User: The target is a bacterial glyoxalase: MPPDSAAPRRAPSARASTEFLGFEHVQIVIPDGEERRAREFYVDVLGFTEIVRPESLGGTGGGWFRNGAVQLHLGAARDFHPASKAHPAWIVPDLADLVARCETAGRTIESAVPLPGFERVHVYDPFGNRLELMERTA

The starting minibinder is: GYRMAERTYRIRIDFTTDDDEIIRKLKESMLRLMSRVVKKHVPGISDEAMEEFKRKFREAFEEAYKNSEVGETVTIDIELKYEKPAGEPD

The two are predicted to dock like this:
Amino acid sequence: MPPDSAAPRRAPSARASTEFLGFEHVQIVIPDGEERRAREFYVDVLGFTEIVRPESLGGTGGGWFRNGAVQLHLGAARDFHPASKAHPAWIVPDLADLVARCETAGRTIESAVPLPGFERVHVYDPFGNRLELMERTA
Amino acid sequence: GYRMAERTYRIRIDFTTDDDEIIRKLKESMLRLMSRVVKKHVPGISDEAMEEFKRKFREAFEEAYKNSEVGETVTIDIELKYEKPAGEPD
């Protein structure tokens, strides 16, 4: 589903020969060995479902997940440091419901200045990764 | 039967600007969202309890804004007291 945004009026195809078709997935890095805590948040609170990660890729860390059209890959790293600002922004159908789930799980919600046409907040996973959760207000 | 229950909402406010109009929009947006969150947790919340939650939210938010500087993140805690049917879990 394409985002409903007040994008700039510039027509990208007027200057580019390649159109991007969407995100196949988003990767978020977690500390090595923390997969259980990650699942407690991403599966149990946010509602992702774990999917098969091909054995051909080797390794045993992290995991692959999906919720609707959103695919999430958790990559395990031994020298993990969360990014200070970089984050994905996901659009959800009922932000209040998801925030209520986060609050029930003891997760703090961080305010974010509204964008035209959206309500939104930031949340952080157990490791300090910022996530943006949004709902269209139309 | 009803009994009194309570829930505390912890919200982190990121004051990225000192523009009063932007901060007012932030306050009202967060109040709208958190009011809907309260209704998810307590579908039968009384009008009185909801208005008390809103009053507490506005007071805490405004106090946080007056005492903050641009770039600060301030945590506010809002207590909700409400009636629930006897026998329902918290």
């Amino acid at each position: 589903m394409p985002p409903d945004s007040a994008a700039p009026r510039r027509a990208p195809s007027a200057r580019a020969s390649t159109e991007f078709l969407g995100f196949e997935h988003v990767q978020i890095v977690i500390p090595d060995g923390e997969e259980r805590r990650a699942r407690e948040f991403y599966v149990d609170v946010l509602g992702f479902t774990e999917i098969v990660r091909p054995e051909s890729l080797g390794g045993t860390g992290g995991g692959w997940f999906r919720n609707g059209a959103v695919q999430l890959h958790l990559g395990a790293a031994r020298d993990f440091h969360p990014a200070s600002k970089a984050h994905p922004a996901w659009i959800v159908p009922d932000l209040a419901d998801l925030v209520a789930r986060c609050e029930t799980a003891g997760r703090t919600i961080e305010s974010a200045v509204p964008l035209p046409g959206f309500e939104r907040v930031h949340v952080y996973d157990p490791f300090g990764n910022r996530l943006e959760l949004m709902e269209r207000t139309a | 039967g009803y009994r009194m229950a309570e829930r505390t909402y912890r919200i982190r406010i990121d004051f990225t600007t000192d523009d009063d109009e932007i901060i007012r929009k932030l306050k009202e947006s967060m109040l709208r969202l958190m009011s809907r969150v309260v209704k998810k947790h307590v579908p039968g919340i009384s009008d009185e309890a909801m208005e008390e939650f809103k009053r507490k939210f506005r007071e805490a938010f405004e106090e946080a804004y007056k005492n903050s500087e641009v770039g600060e993140t301030v945590t506010i805690d809002i207590e909700l007291k409400y009636e629930k049917p006897a026998g329902e879990p918290d």

Every structure and binding outcome discussed here is a computed prediction, not a measurement.

In the first round, what does L33V/K40S in the binder do to target engagement?

Model: Predicted engagement is weaker, so the starting design remains the baseline. On the binder's first helix, Leu33 rests against target Leu95 and Ala96, and Lys40 forms a salt bridge with target Asp94. The shorter replacements only graze the target, though their effects can't be separated here.

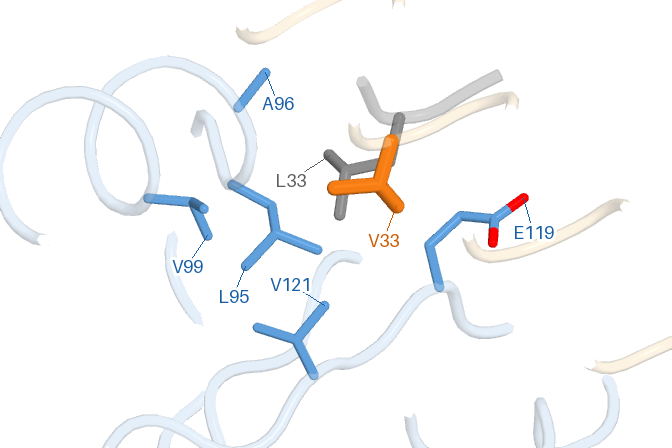
L33V, with the old side chain gray, the new one orange, and target Leu95, Ala96, Val99, Glu119 and Val121 blue. In every panel, a dashed line is a polar contact in that particular model; the text goes by what most predictions agree on, which may be fewer bonds.

User: How would the binder fare with L26F?

Model: Likely worse than the baseline. Phenylalanine extends this helix position's reach from target Ser111 and Ala112 to Val113 and Pro114, but binder Ile22, Ser29 and Met30 each lose packing. The ring may crowd its neighbours away.

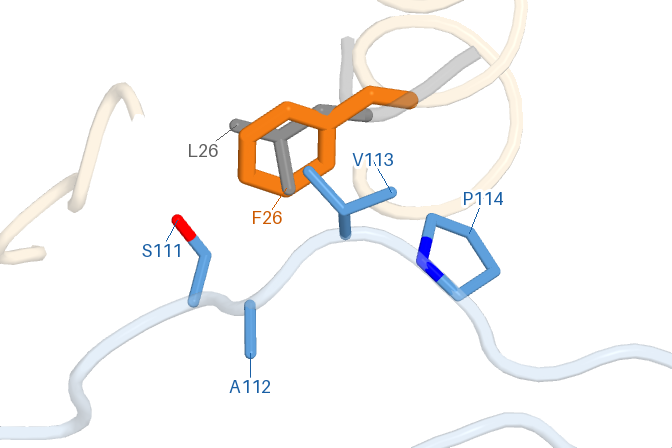
L26F beside target Ser111, Ala112, Val113 and Pro114.

User: What would you expect from S29A?

Model: Expect roughly unchanged binding, so the baseline stays. Alanine lies against target Pro114 as serine does, suggesting that the hydroxyl is dispensable.

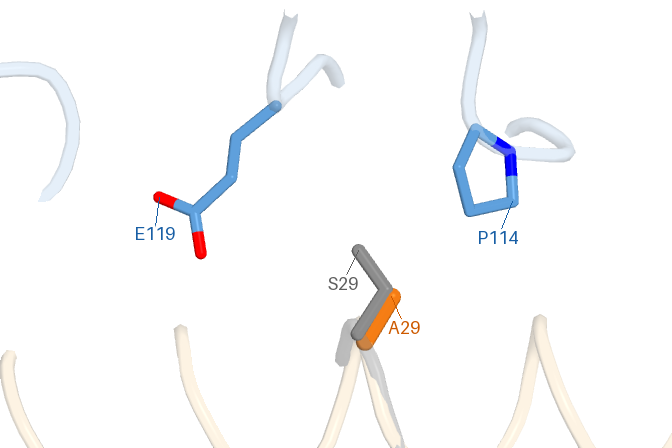
S29A with target Pro114 and Glu119.

User: Would I22E/L26F disrupt binding?

Model: Yes, predicted binding is far weaker. Binder Phe26 touches the same residues as in the L26F round, while Glu22 loses isoleucine's hold on target Val113. Since L26F alone costs less, I22E appears to add harm, plausibly by putting a charge beside a nonpolar patch.

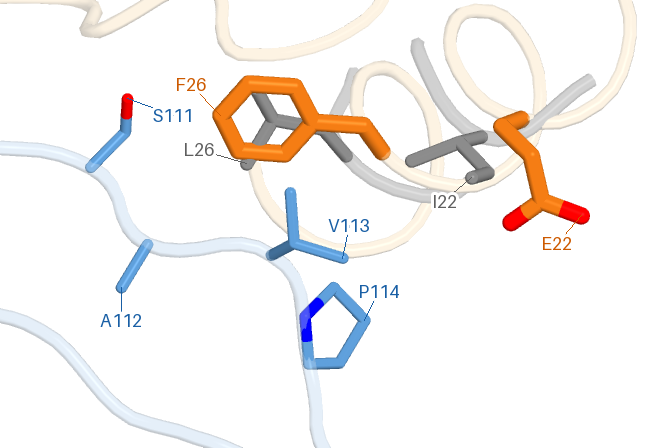
I22E/L26F with target Ser111 through Pro114.

User: Does K40W favour binding or disfavour it?

Model: Neither, the predictions suggest. Tryptophan gives up the salt bridge to target Asp94, but hydrogen-bonds to Asp97 and lies along Ala100 and Arg101. The trade looks even, and the baseline keeps lysine.

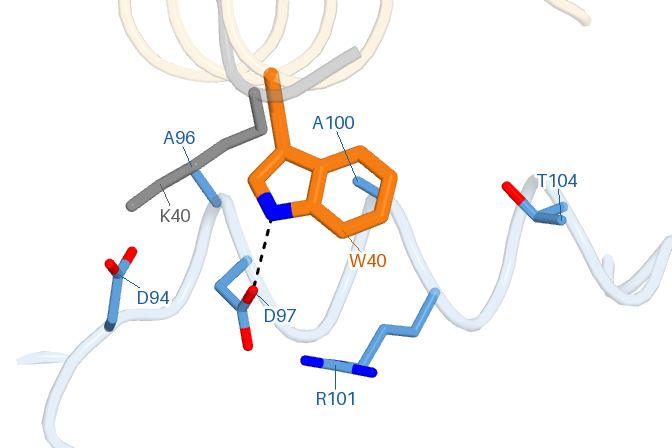
K40W with target Asp94, Asp97, Ala100 and Arg101.

User: Does L26E do anything to binding at all?

Model: Yes, it weakens predicted binding. Glutamate gains a hydrogen bond to target Ser111, but binder Asp14 loses its backbone hydrogen bond to that residue, and binder Lys40 and His41 also lose contacts. Partly burying a charge where leucine sat may cost more than the new bond returns.

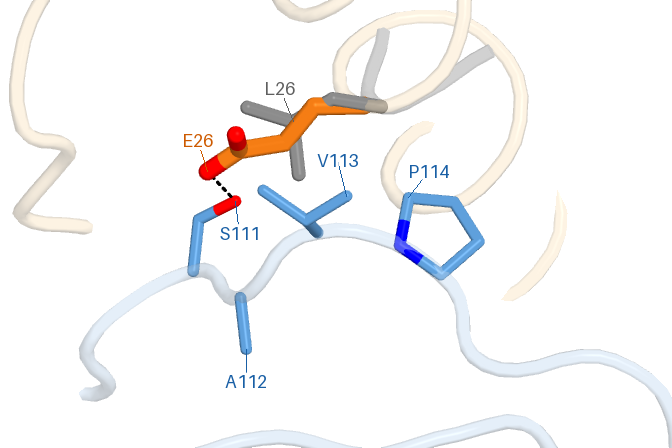
L26E with target Ser111, Ala112 and Val113.

User: Predict the consequence of K40F for engagement.

Model: No real change is expected, and the baseline stands. Phenylalanine leans on target Asp94, Ala96 and Asp97 without a salt bridge. Together with tryptophan, this suggests that covering this surface can stand in for the charge.

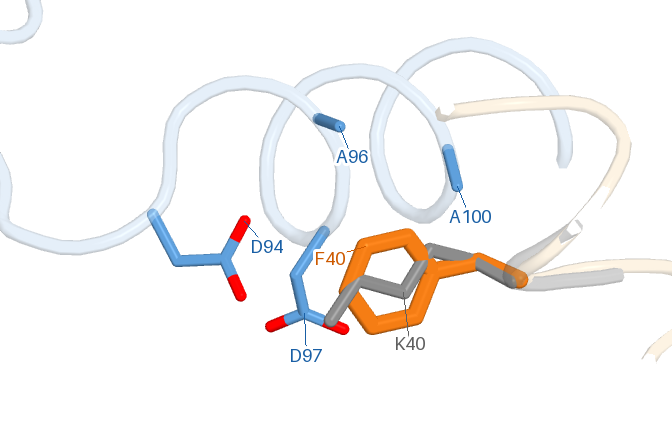
K40F with target Asp94, Ala96, Asp97 and Ala100.

User: Were the binder to carry R7I/R36W, how would it fare?

Model: Likely worse than the baseline. On the binder's helix, Arg36 forms salt bridges with target Asp94, Glu119 and Glu135, whereas tryptophan merely brushes Ala96. On the binder's first strand, position 7 loses only a faint touch on target Thr104. The lost charge pairing is the likelier cause, although neither substitution is isolated.

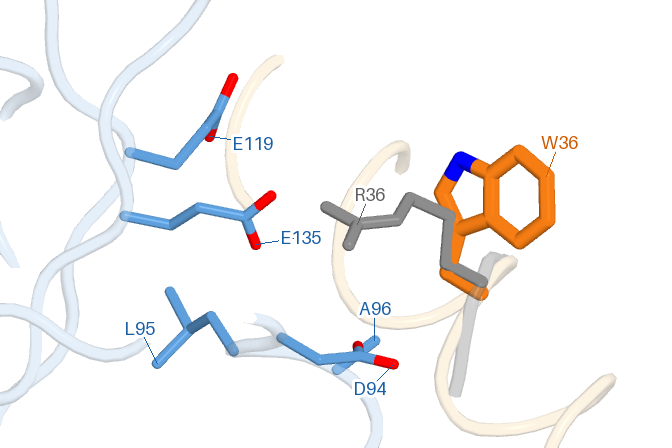
R36W with target Asp94, Ala96, Glu119 and Glu135.

User: What should I expect if A5V is applied?

Model: Expect stronger binding, and A5V joins the baseline. Neither residue at this strand position keeps contact with the target. Binder Arg12 gains a hydrogen bond to target Tyr124, but that also appears in losing rounds, so the contacts don't explain the gain. Valine's preference for strands might steady the fold.

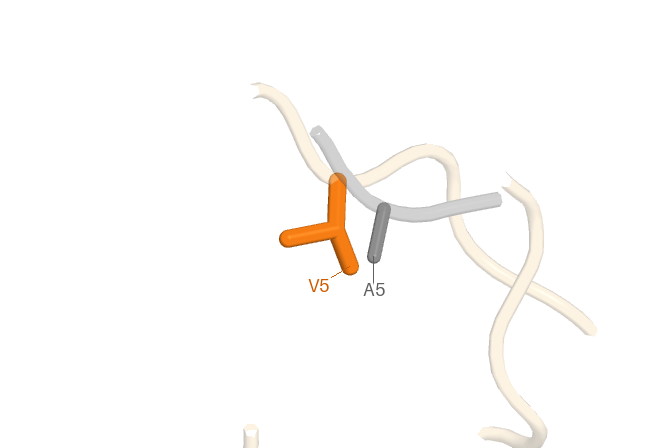
A5V, with no target residue near enough to draw.

User: Would H41L disrupt binding?

Model: No, modelled binding looks undisturbed, and the baseline is unchanged. Leucine keeps this helix position against target Ala100 while dropping histidine's hydrogen bonds to Thr104 and the Ala100 backbone. Those bonds seem to add little overall.

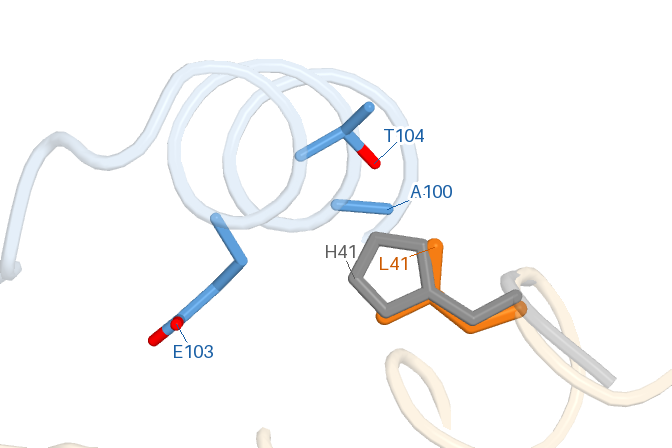
H41L with target Ala100, Glu103 and Thr104.

User: Is S29R favourable or unfavourable for binding?

Model: It is predicted to be unfavourable. Arginine still meets target Pro114 and adds a hydrogen bond to the Phe118 backbone, but binder Ile22 and Leu26 lose their packing against target Val113 and Ala112, respectively. With alanine tolerated, a small residue may let the helix sit better.

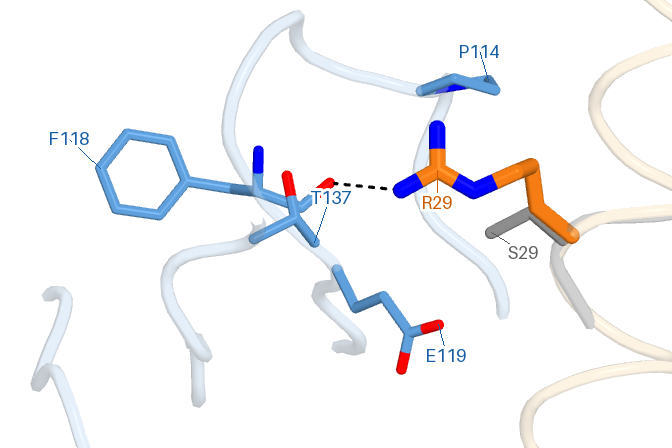
S29R with target Pro114, Phe118 and Glu119.

User: Does D14K/H41L affect binding at all?

Model: Yes, it strengthens predicted binding, and both substitutions enter the baseline. On the binder's strand, Asp14 sits near target Glu110, another negative charge. Lysine lies against that glutamate and keeps the backbone hydrogen bond to target Ser111, though it approaches the target's positive Arg130. Leu41 on the binder again touches target Ala100. Because H41L alone is neutral, D14K probably drives the gain by relieving repulsion.

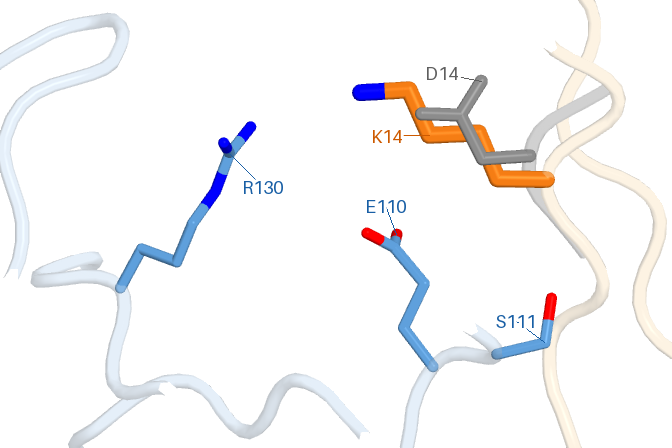
D14K with target Glu110, Ser111 and Arg130.

User: What would I13L/T16L mean for engagement?

Model: Predicted engagement is about the same, so neither is kept. Binder position 13 loosens against target Ser111, and loop position 16 loses a glancing contact with target Val113. Neither contact appears decisive.

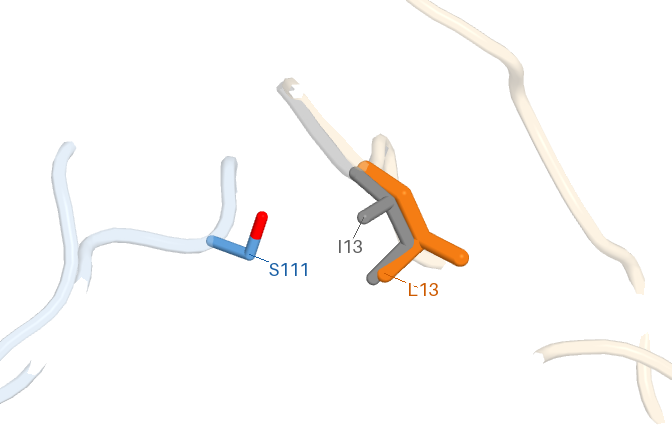
I13L beside target Ser111.

User: How would a binder with R12K compare?

Model: Likely on par with the baseline, which keeps arginine. Lysine loses the salt bridge to target Glu110 but retains the backbone hydrogen bonds with Ile109 and Ser111. That strand pairing probably matters more than the bridge.

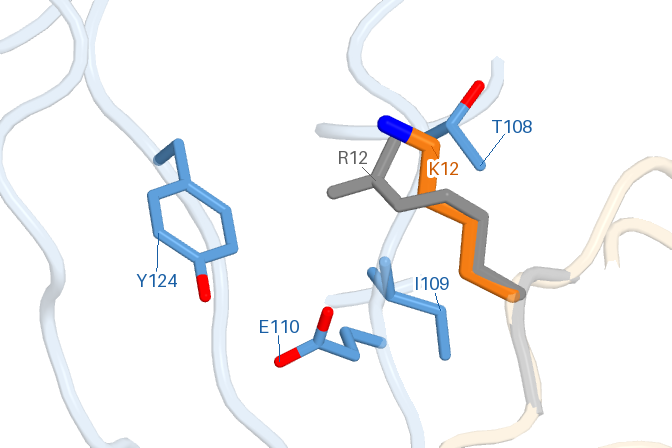
R12K with target Thr108, Ile109, Glu110 and Tyr124.

User: What do you expect of L33I/V37E?

Model: Expect much weaker binding. On the binder's helix, Val37 nestles against target Ala96, Val99 and Ala100. Glutamate brings a charge onto this nonpolar patch, close to the target's negative Glu103. That mismatch is a plausible cause, but binder position 33 also shifts from target Ala96 toward Glu119 and Val121 and may contribute.

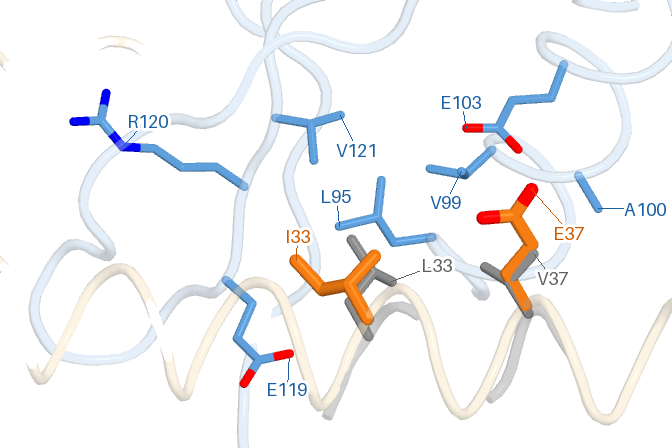
L33I/V37E with target Leu95, Val99, Ala100, Glu103 and Val121.

User: Would I11H/M34I interfere with binding?

Model: No, computed binding holds steady, and so does the baseline. On the binder's strand, His11 replaces faint contacts with packing against target Ile109 and Glu110 and a hydrogen bond to Ser111. On its helix, position 34 loses its light contacts and Met30 leaves target Val121. Gains and losses may cancel.

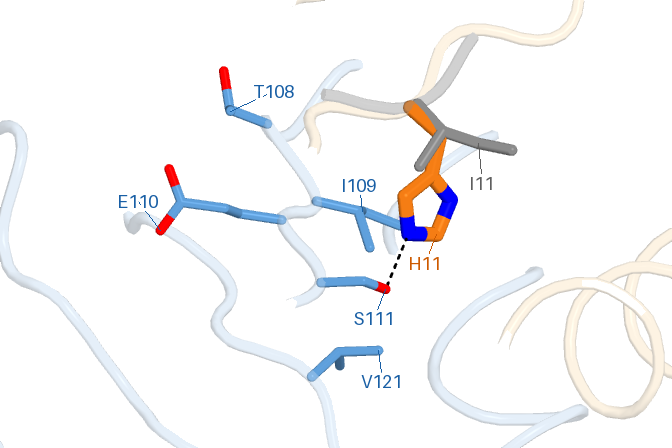
I11H with target Ile109, Glu110 and Ser111.

User: Does T8K/R36V help binding or hinder it?

Model: It hinders predicted binding. Binder position 8 has no lasting target contact either way. Binder Val36 still reaches target Ala96 but cannot pair with Asp94, Glu119 or Glu135. This echoes the R7I/R36W round and again points to the lost arginine, without isolating it.

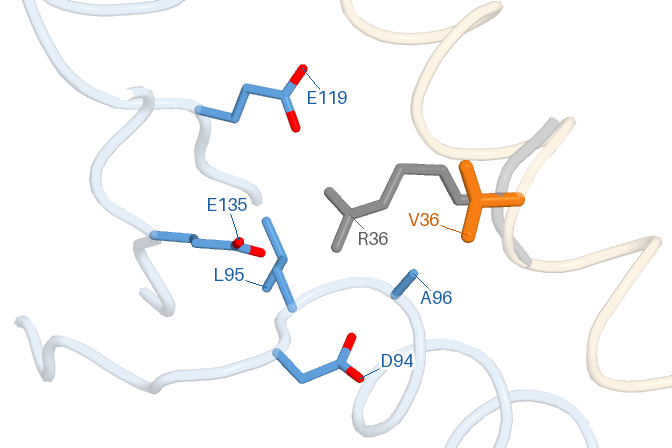
R36V with target Asp94, Ala96, Glu119 and Glu135.

User: Does R12N do anything to binding?

Model: Not really, it is predicted to be neutral and isn't adopted. Asparagine forfeits the salt bridge but preserves packing against target Thr108 and Glu110 and the backbone pairing. Even the positive charge seems optional here.

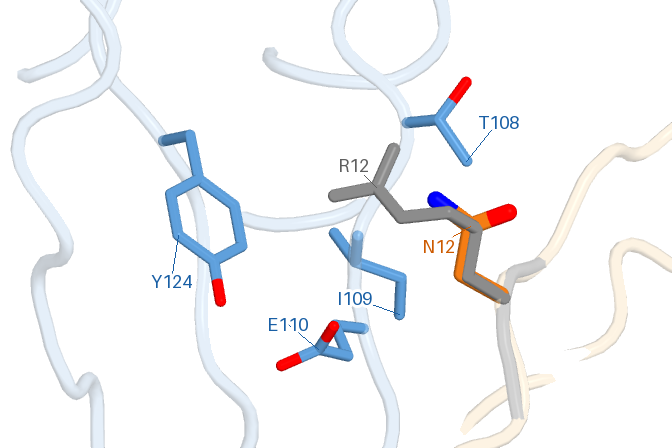
R12N with target Thr108, Ile109, Glu110 and Tyr124.

User: Predict how I13Y/L26Q affects engagement.

Model: Weaker engagement is expected. Binder Tyr13 only skims target Ser111, while binder Gln26 hydrogen-bonds to it, and binder Arg32 loses its salt bridge with target Glu119. Either substitution could be responsible, though the result fits position 26 preferring a medium-sized nonpolar side chain.

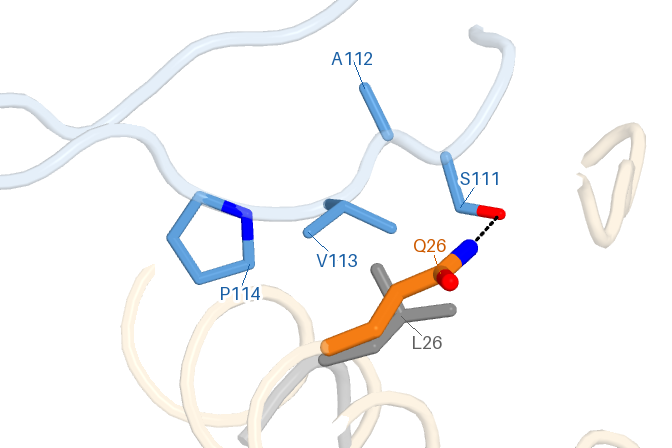
L26Q with target Ser111, Ala112 and Val113.

User: Which design comes out best overall?

Model: The one carrying A5V/D14K/H41L, which is predicted to bind far better than the start and has a confidently modelled interface.

Its sequence is: GYRMVERTYRIRIKFTTDDDEIIRKLKESMLRLMSRVVKKLVPGISDEAMEEFKRKFREAFEEAYKNSEVGETVTIDIELKYEKPAGEPD

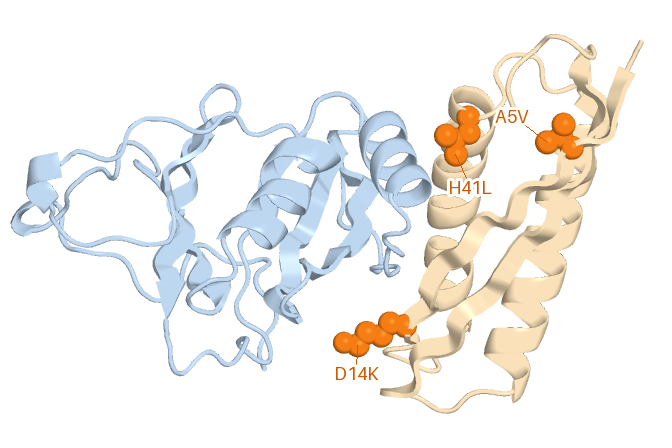
The final complex, with the target pale blue, the binder pale orange, and side chains that differ from the start as orange spheres.

User: What does this target want from a binder?

Model: The predictions favour a strand and a helix working together. The strand pairs its backbone with target Ile109 and Ser111 through binder position 12, where arginine, lysine and asparagine all serve. Lysine appears better than aspartate at binder position 14, next to target Glu110, and valine is preferred to alanine at position 5, outside the interface.

Along the binder's helix, they favour nonpolar side chains: Ile22 and Leu26 against target Val113 and Ala112, Met30 against target Val121, and Leu33 and Val37 against the target helix from Leu95 to Ala100. Binder Arg36 faces the target's acidic Asp94, Glu119 and Glu135, supported by binder Arg32. Binder position 29 suits a small residue, 40 accepts lysine or an aromatic ring, and 41 takes histidine or leucine.

The predictions argue against an aromatic or polar residue at 26 and arginine at 29. On the less direct evidence of paired substitutions, they also discourage glutamate at 22 or 37, shortening 33 and 40 together, and giving up Arg36.